The binder covers a largely helical surface of a peptide synthase from Legionella quinlivanii, where aliphatic and aromatic side chains lie alongside basic ones. All structures and binding outcomes described here are computed, and none is measured.

Target sequence: MNTQQFNTLIADEEIPDGLIDSLQKCWLELFNSTSIDLNESFFHLGADSITVLKLLFRIQQQFGIRLVFRDIFENPTINLQAHLIKCKTHELS

Starting minibinder, 88 residues: SAMEIASRLQDVIGMVEYELDKSPLTEAGKRAFRRAIRELERVKERFKREPDKARFRRDVSRILSRLGAYHPLFTPGFVRGVVDLLLQ

Predicted structure:
Amino acid sequence: MNTQQFNTLIADEEIPDGLIDSLQKCWLELFNSTSIDLNESFFHLGADSITVLKLLFRIQQQFGIRLVFRDIFENPTINLQAHLIKCKTHELS
Amino acid sequence: SAMEIASRLQDVIGMVEYELDKSPLTEAGKRAFRRAIRELERVKERFKREPDKARFRRDVSRILSRLGAYHPLFTPGFVRGVVDLLLQ
């Protein structure tokens, strides 16, 4: 199983629906949008550095998880960020 | 709260670190960015001990504004937006 297949399987099978829904809501509010695909890139939607900071603040507020600025560039989709948040939440437990 | 604002400043420090790593900076620009990171860390730690929002605003604004000499992201409008976001 290659790295891309592994990442896809993890994203699809292990993330609670509530986490994805909450994160998607954060993105919808940031972009003032009614619909965003779960695999859409944060940066393809026109995000800038202020938008990244706002997302980091909301993730900390909503999930109690500190991501760093670089994490958003490396995990630019809702699915990837939800996976990262889940992994970080598990590490804290 | 003071801890929330300090936490937000940590994220802003991360932004400056990212731009230091990824942007085509002169050696003077790299030195200025490294200095800014150190200064922002000191502002963060001081704010946790002695929360003074007016001093925080002045110091963060000054530190970030100086990066504008080296990096086009750090316009006066951008710096004001970041500082307002930190203190909301």

Helix 1 of the binder lies across target Leu53, Leu56, Phe57, Phe69 and Phe73 and forms salt bridges with target Arg66 and Arg70. Helix 4 covers target Ser49, Ile50, Leu53, Lys54 and Phe57. Each mutant carries one change in the binder and is compared with the parent sequence, the best design up to that point. A change is carried forward only where stated.

Phe78 to Trp, in helix 4, lowers computed binding. Phenylalanine rests against target Ser49 and Ile50, whereas tryptophan stays on Ile50 and hydrogen-bonds to Ser49. Binder Val82 also gains contact with target Leu53. These additions apparently do not make up for the fit of the smaller ring.

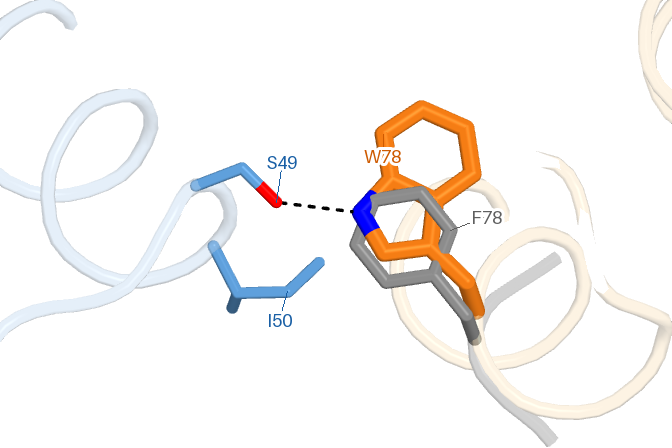
Phe78 to Trp, with the old side chain in gray, the new one in orange and target Ser49 and Ile50 in blue. In every panel, a dashed line is a polar contact in that particular model; some don't hold up in repeat predictions, and the text doesn't count them.

The Val82 to Ala mutant scores below the parent sequence. Valine, a turn further along helix 4, sits against target Ile50, while alanine only grazes Ile50 and Leu53, probably being too short to fill the space. A hydrogen bond from binder Ser7 to target Arg66 is also lost.

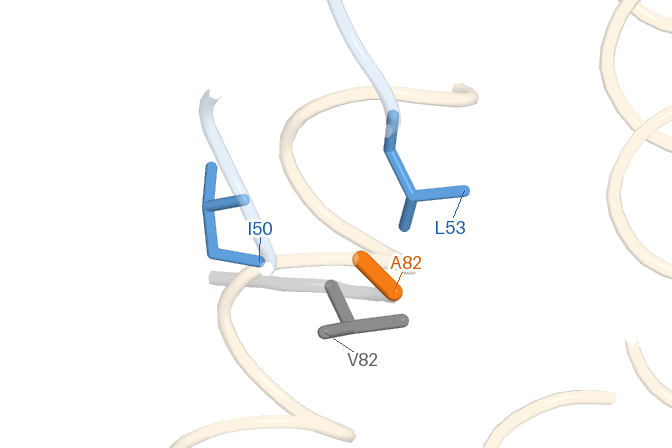
Val82 to Ala, beside target Ile50 and Leu53.

With Val12 to Gln, in helix 1, computed binding drops sharply. Valine contacts target Leu53, and the mutant cannot be placed reliably on the target. A longer, polar side chain is presumably a poor match for this hydrophobic spot.

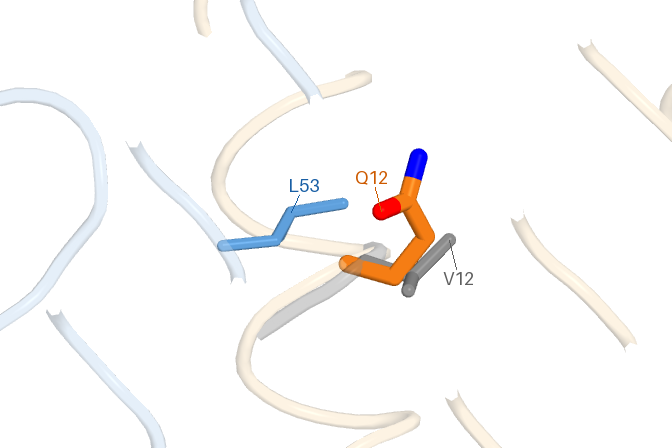
Val12 to Gln, overlaid on the parent pose near target Leu53.

Changing Phe78 to Met brings computed binding down. Methionine keeps the contact with target Ile50 but leaves Ser49, which binder Met15 and Glu19 now engage. Binder Tyr18, Asp21 and Lys22 all lose touch with target Arg70, costing the Asp21 salt bridge. The phenyl ring may therefore help to seat the binder as a whole.

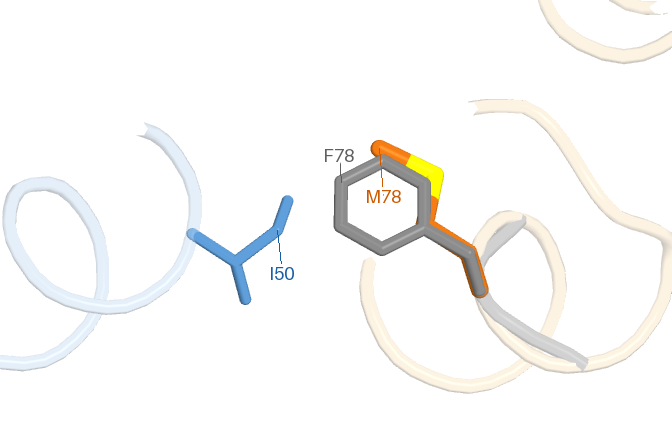
Phe78 to Met near target Ile50, with the parent binder overlaid on the new pose.

Tyr18 to Gly scores far below the parent sequence. The tyrosine extends from helix 1 onto target Phe69, Arg70 and Phe73, and without it the predicted binding arrangement is uncertain. Glycine has no side chain to cover this aromatic patch and may also loosen the helix.

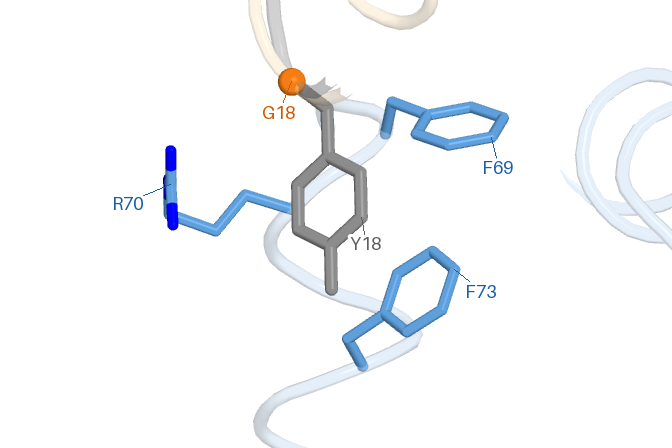
Tyr18 to Gly, overlaid on the parent pose with target Phe69, Arg70 and Phe73.

Gln10 to Phe, in helix 1, leaves computed binding about the same. Both side chains lie against target Arg66, and the ring also reaches target Val68. Extra nonpolar contact here seems to be worth little.

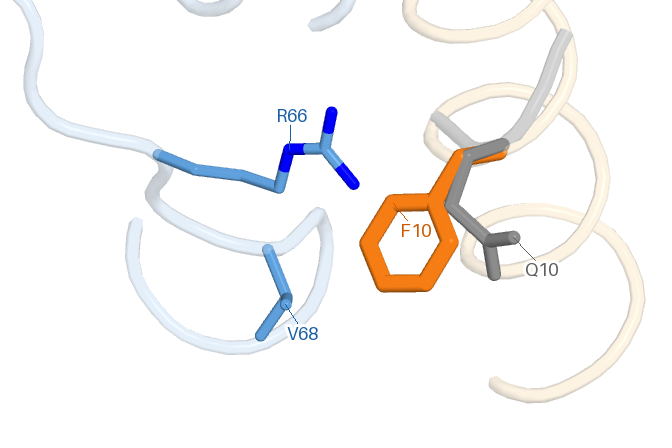
Gln10 to Phe, beside target Arg66 and Val68.

When Gly81 is changed to Trp, computed binding falls steeply. This helix 4 glycine only brushes target Ile50, and the mutant yields no dependable model of the complex. There may be too little room between the proteins for an indole ring.

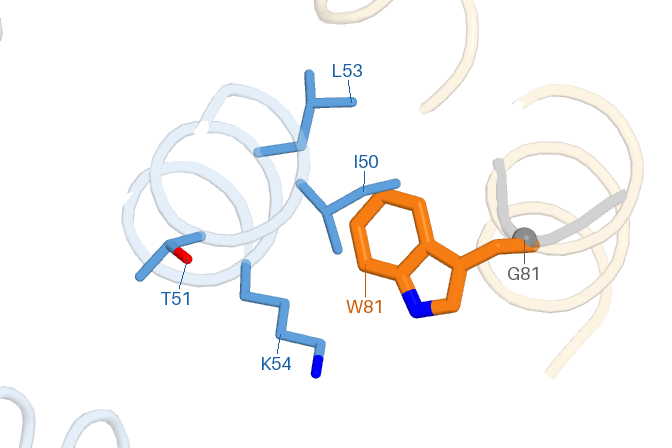
Gly81 to Trp, overlaid on the parent pose with target Ile50, Thr51, Leu53 and Lys54.

The Tyr18 to His mutant scores far below the parent sequence. Histidine still meets target Phe69 and Phe73 but not Arg70, which also loses its salt bridge to binder Asp21. Binder Lys22 is no longer near the like charge of that arginine, but any relief appears insufficient. The larger, more hydrophobic tyrosine ring probably holds this end of the interface together.

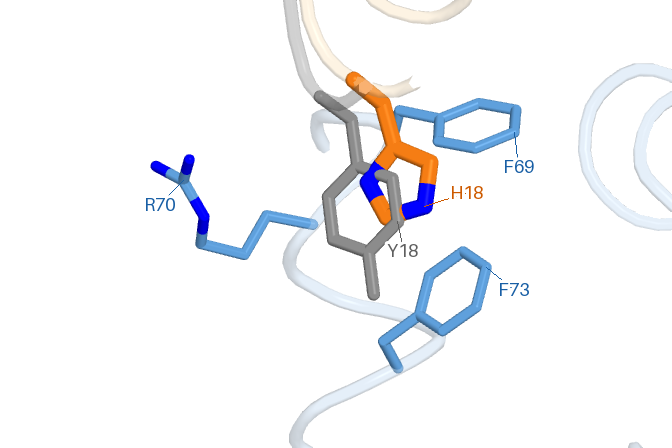
Tyr18 to His, with target Phe69, Arg70 and Phe73.

Val12 to Met greatly reduces computed binding. Although longer than valine, methionine makes only marginal contact with target Leu53. Together with the glutamine mutant, this suggests that the position needs a compact shape and that hydrophobicity alone is not enough.

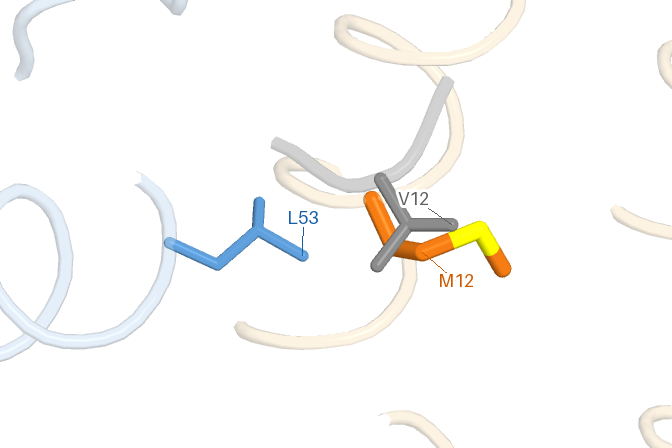
Val12 to Met, next to target Leu53.

For Glu19 to Arg, in helix 1, computed binding is essentially unchanged. Glutamate has no consistent partner on the target, while arginine hydrogen-bonds to target Ser49. That bond and the reversed charge bring no evident net benefit.

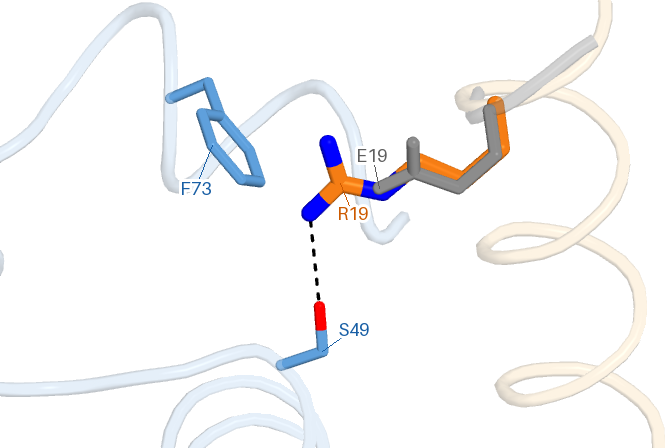
Glu19 to Arg, with target Ser49 and Phe73.

Met15 to Ile sends computed binding far down. Methionine reaches from helix 1 to both target Leu53 and Phe69, and the mutant has no well-defined placement. The shorter, β-branched isoleucine probably cannot span these residues as a flexible chain does.

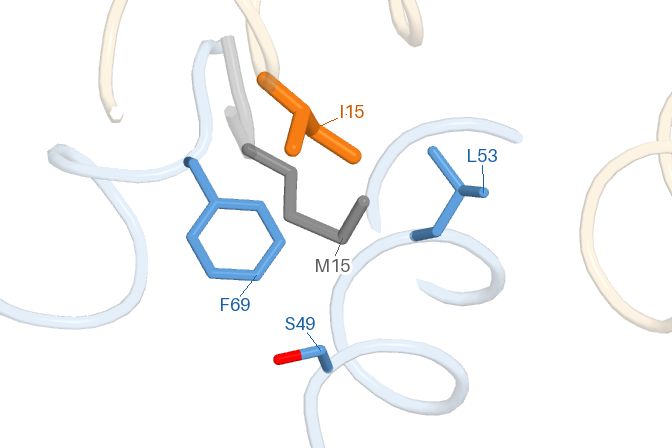
Met15 to Ile, with target Ser49, Leu53 and Phe69.

Changing Val82 to Asn puts the mutant far below the parent sequence. Its position on the target is too uncertain for contacts to be assigned. A likely cause is the cost of burying a polar amide where valine meets target Ile50.

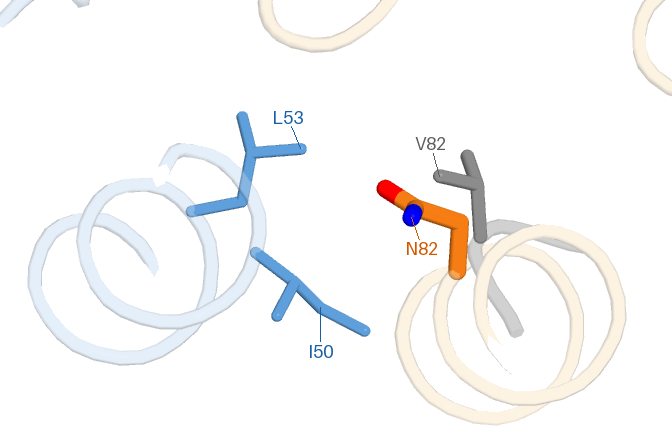
Val82 to Asn, near target Ile50 and Leu53.

The Ser7 to Gln mutant scores about level with the parent sequence. This helix 1 serine hydrogen-bonds to target Arg66, partly through backbone atoms. Glutamine gives up the backbone bond but still hydrogen-bonds to the arginine and lies against it, which looks like an even exchange.

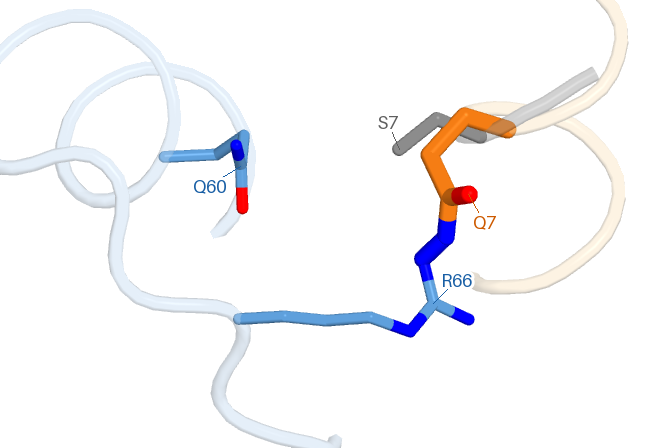
Ser7 to Gln, with target Gln60 and Arg66.

With Val82 to Ile, computed binding holds steady. Isoleucine contacts target Ile50 as valine does. Set beside alanine and asparagine, it suggests that the site needs a nonpolar side chain of about valine's size and gains little from another carbon.

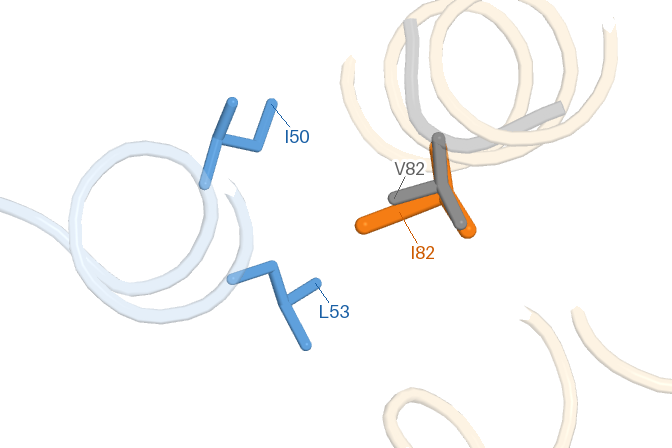
Val82 to Ile, beside target Ile50 and Leu53.

Leu85 to Phe, in helix 4, makes little difference to computed binding. Either residue covers target Leu53, Lys54 and Phe57, although binder Asp11 loses contact with target Phe57 in the mutant. The site appears to accept both aliphatic and aromatic bulk.

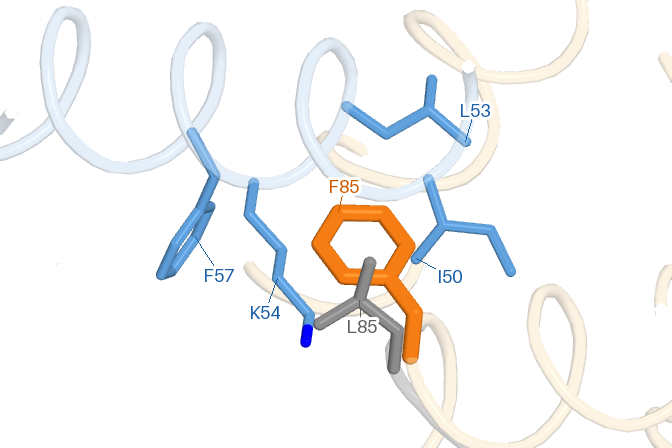
Leu85 to Phe, with target Ile50, Leu53, Lys54 and Phe57.

Glu4 to Ile, early in helix 1, raises computed binding. Neither residue touches the target consistently, so the contacts do not explain the gain. An indirect effect on the binder's own packing or charge is possible. This mutant becomes the parent sequence.

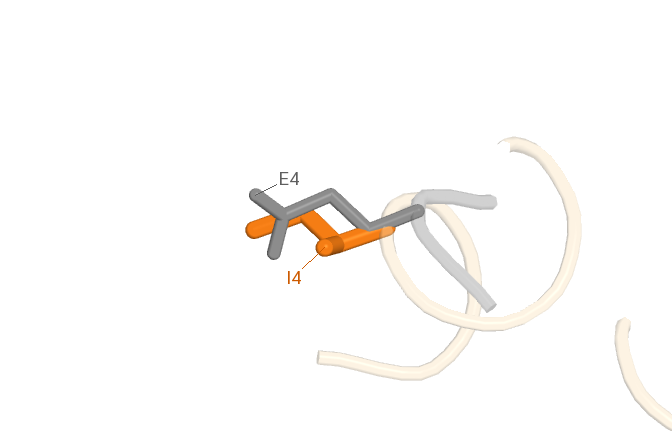
Glu4 to Ile, with no target residue close enough to be drawn.

The Asp11 to Glu mutant scores far below the new parent sequence. Both acids project from helix 1 onto target Leu56 and Phe57 and form a salt bridge with target Arg66, so the contacts leave the loss unexplained. The additional methylene may make the same interactions possible only under strain.

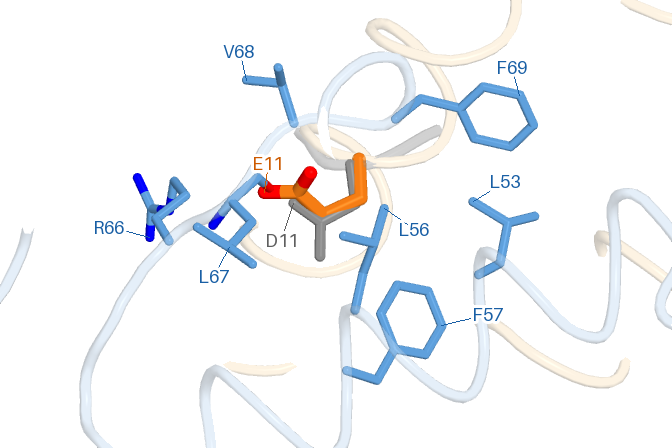
Asp11 to Glu, among target residues including Leu56, Phe57 and Arg66.

When Glu19 is changed to Tyr, computed binding goes up. Where glutamate makes no lasting contact, tyrosine hydrogen-bonds to target Ser49 and rests against target Phe69. Arginine also reaches the serine, without benefit, so the aromatic packing is the likelier source of the gain, although the arginine mutant lacks binder Ile4. The change is kept.

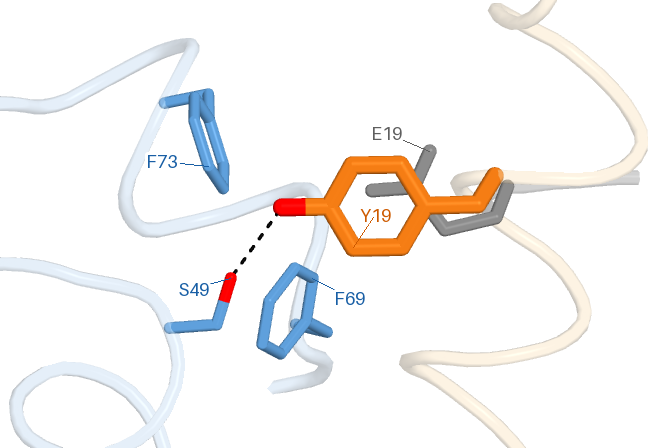
Glu19 to Tyr, with target Ser49, Phe69 and Phe73.

The best design overall combines Glu4 to Ile with Glu19 to Tyr. It scores far above the starting design, and its interface is predicted with confidence.

Final sequence: SAMIIASRLQDVIGMVEYYLDKSPLTEAGKRAFRRAIRELERVKERFKREPDKARFRRDVSRILSRLGAYHPLFTPGFVRGVVDLLLQ

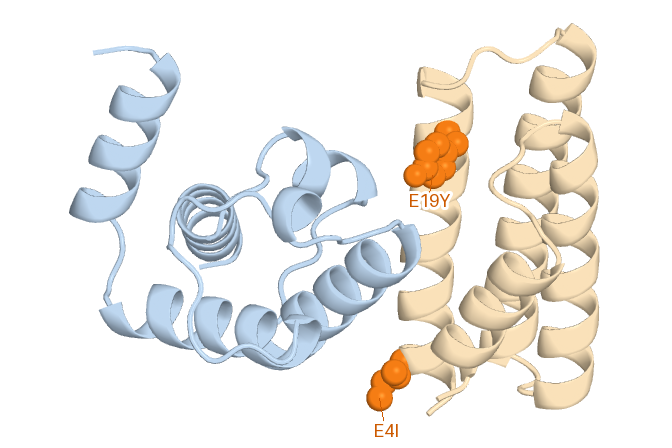
The final complex, with the target in pale blue, the binder in pale orange and the changed side chains, Ile4 and Tyr19, as orange spheres.

Against this target, the predictions favor closely fitted hydrophobic side chains with polar partners around them. On binder helix 1, this means a compact Val12 on target Leu53, a flexible Met15 spanning target Leu53 and Phe69, and the ring of Tyr18 across target Phe69, Arg70 and Phe73. Binder Tyr19 adds a ring that can also hydrogen-bond to target Ser49, and Ile4 helps without steady contact. The short acid Asp11 pairs with target Arg66, while binder Asp21, itself untested, pairs with target Arg70. On helix 4, the favored residues are Phe78 and a branched nonpolar residue at 82, both on target Ile50, with leucine or phenylalanine at 85.

Binder positions 7 and 10 tolerate the larger residues tried. The predictions disfavor polar amides at 12 and 82, longer side chains at 11 and 12, smaller ones at 18 and 82, isoleucine at 15, tryptophan or methionine at 78, and a bulky ring at 81.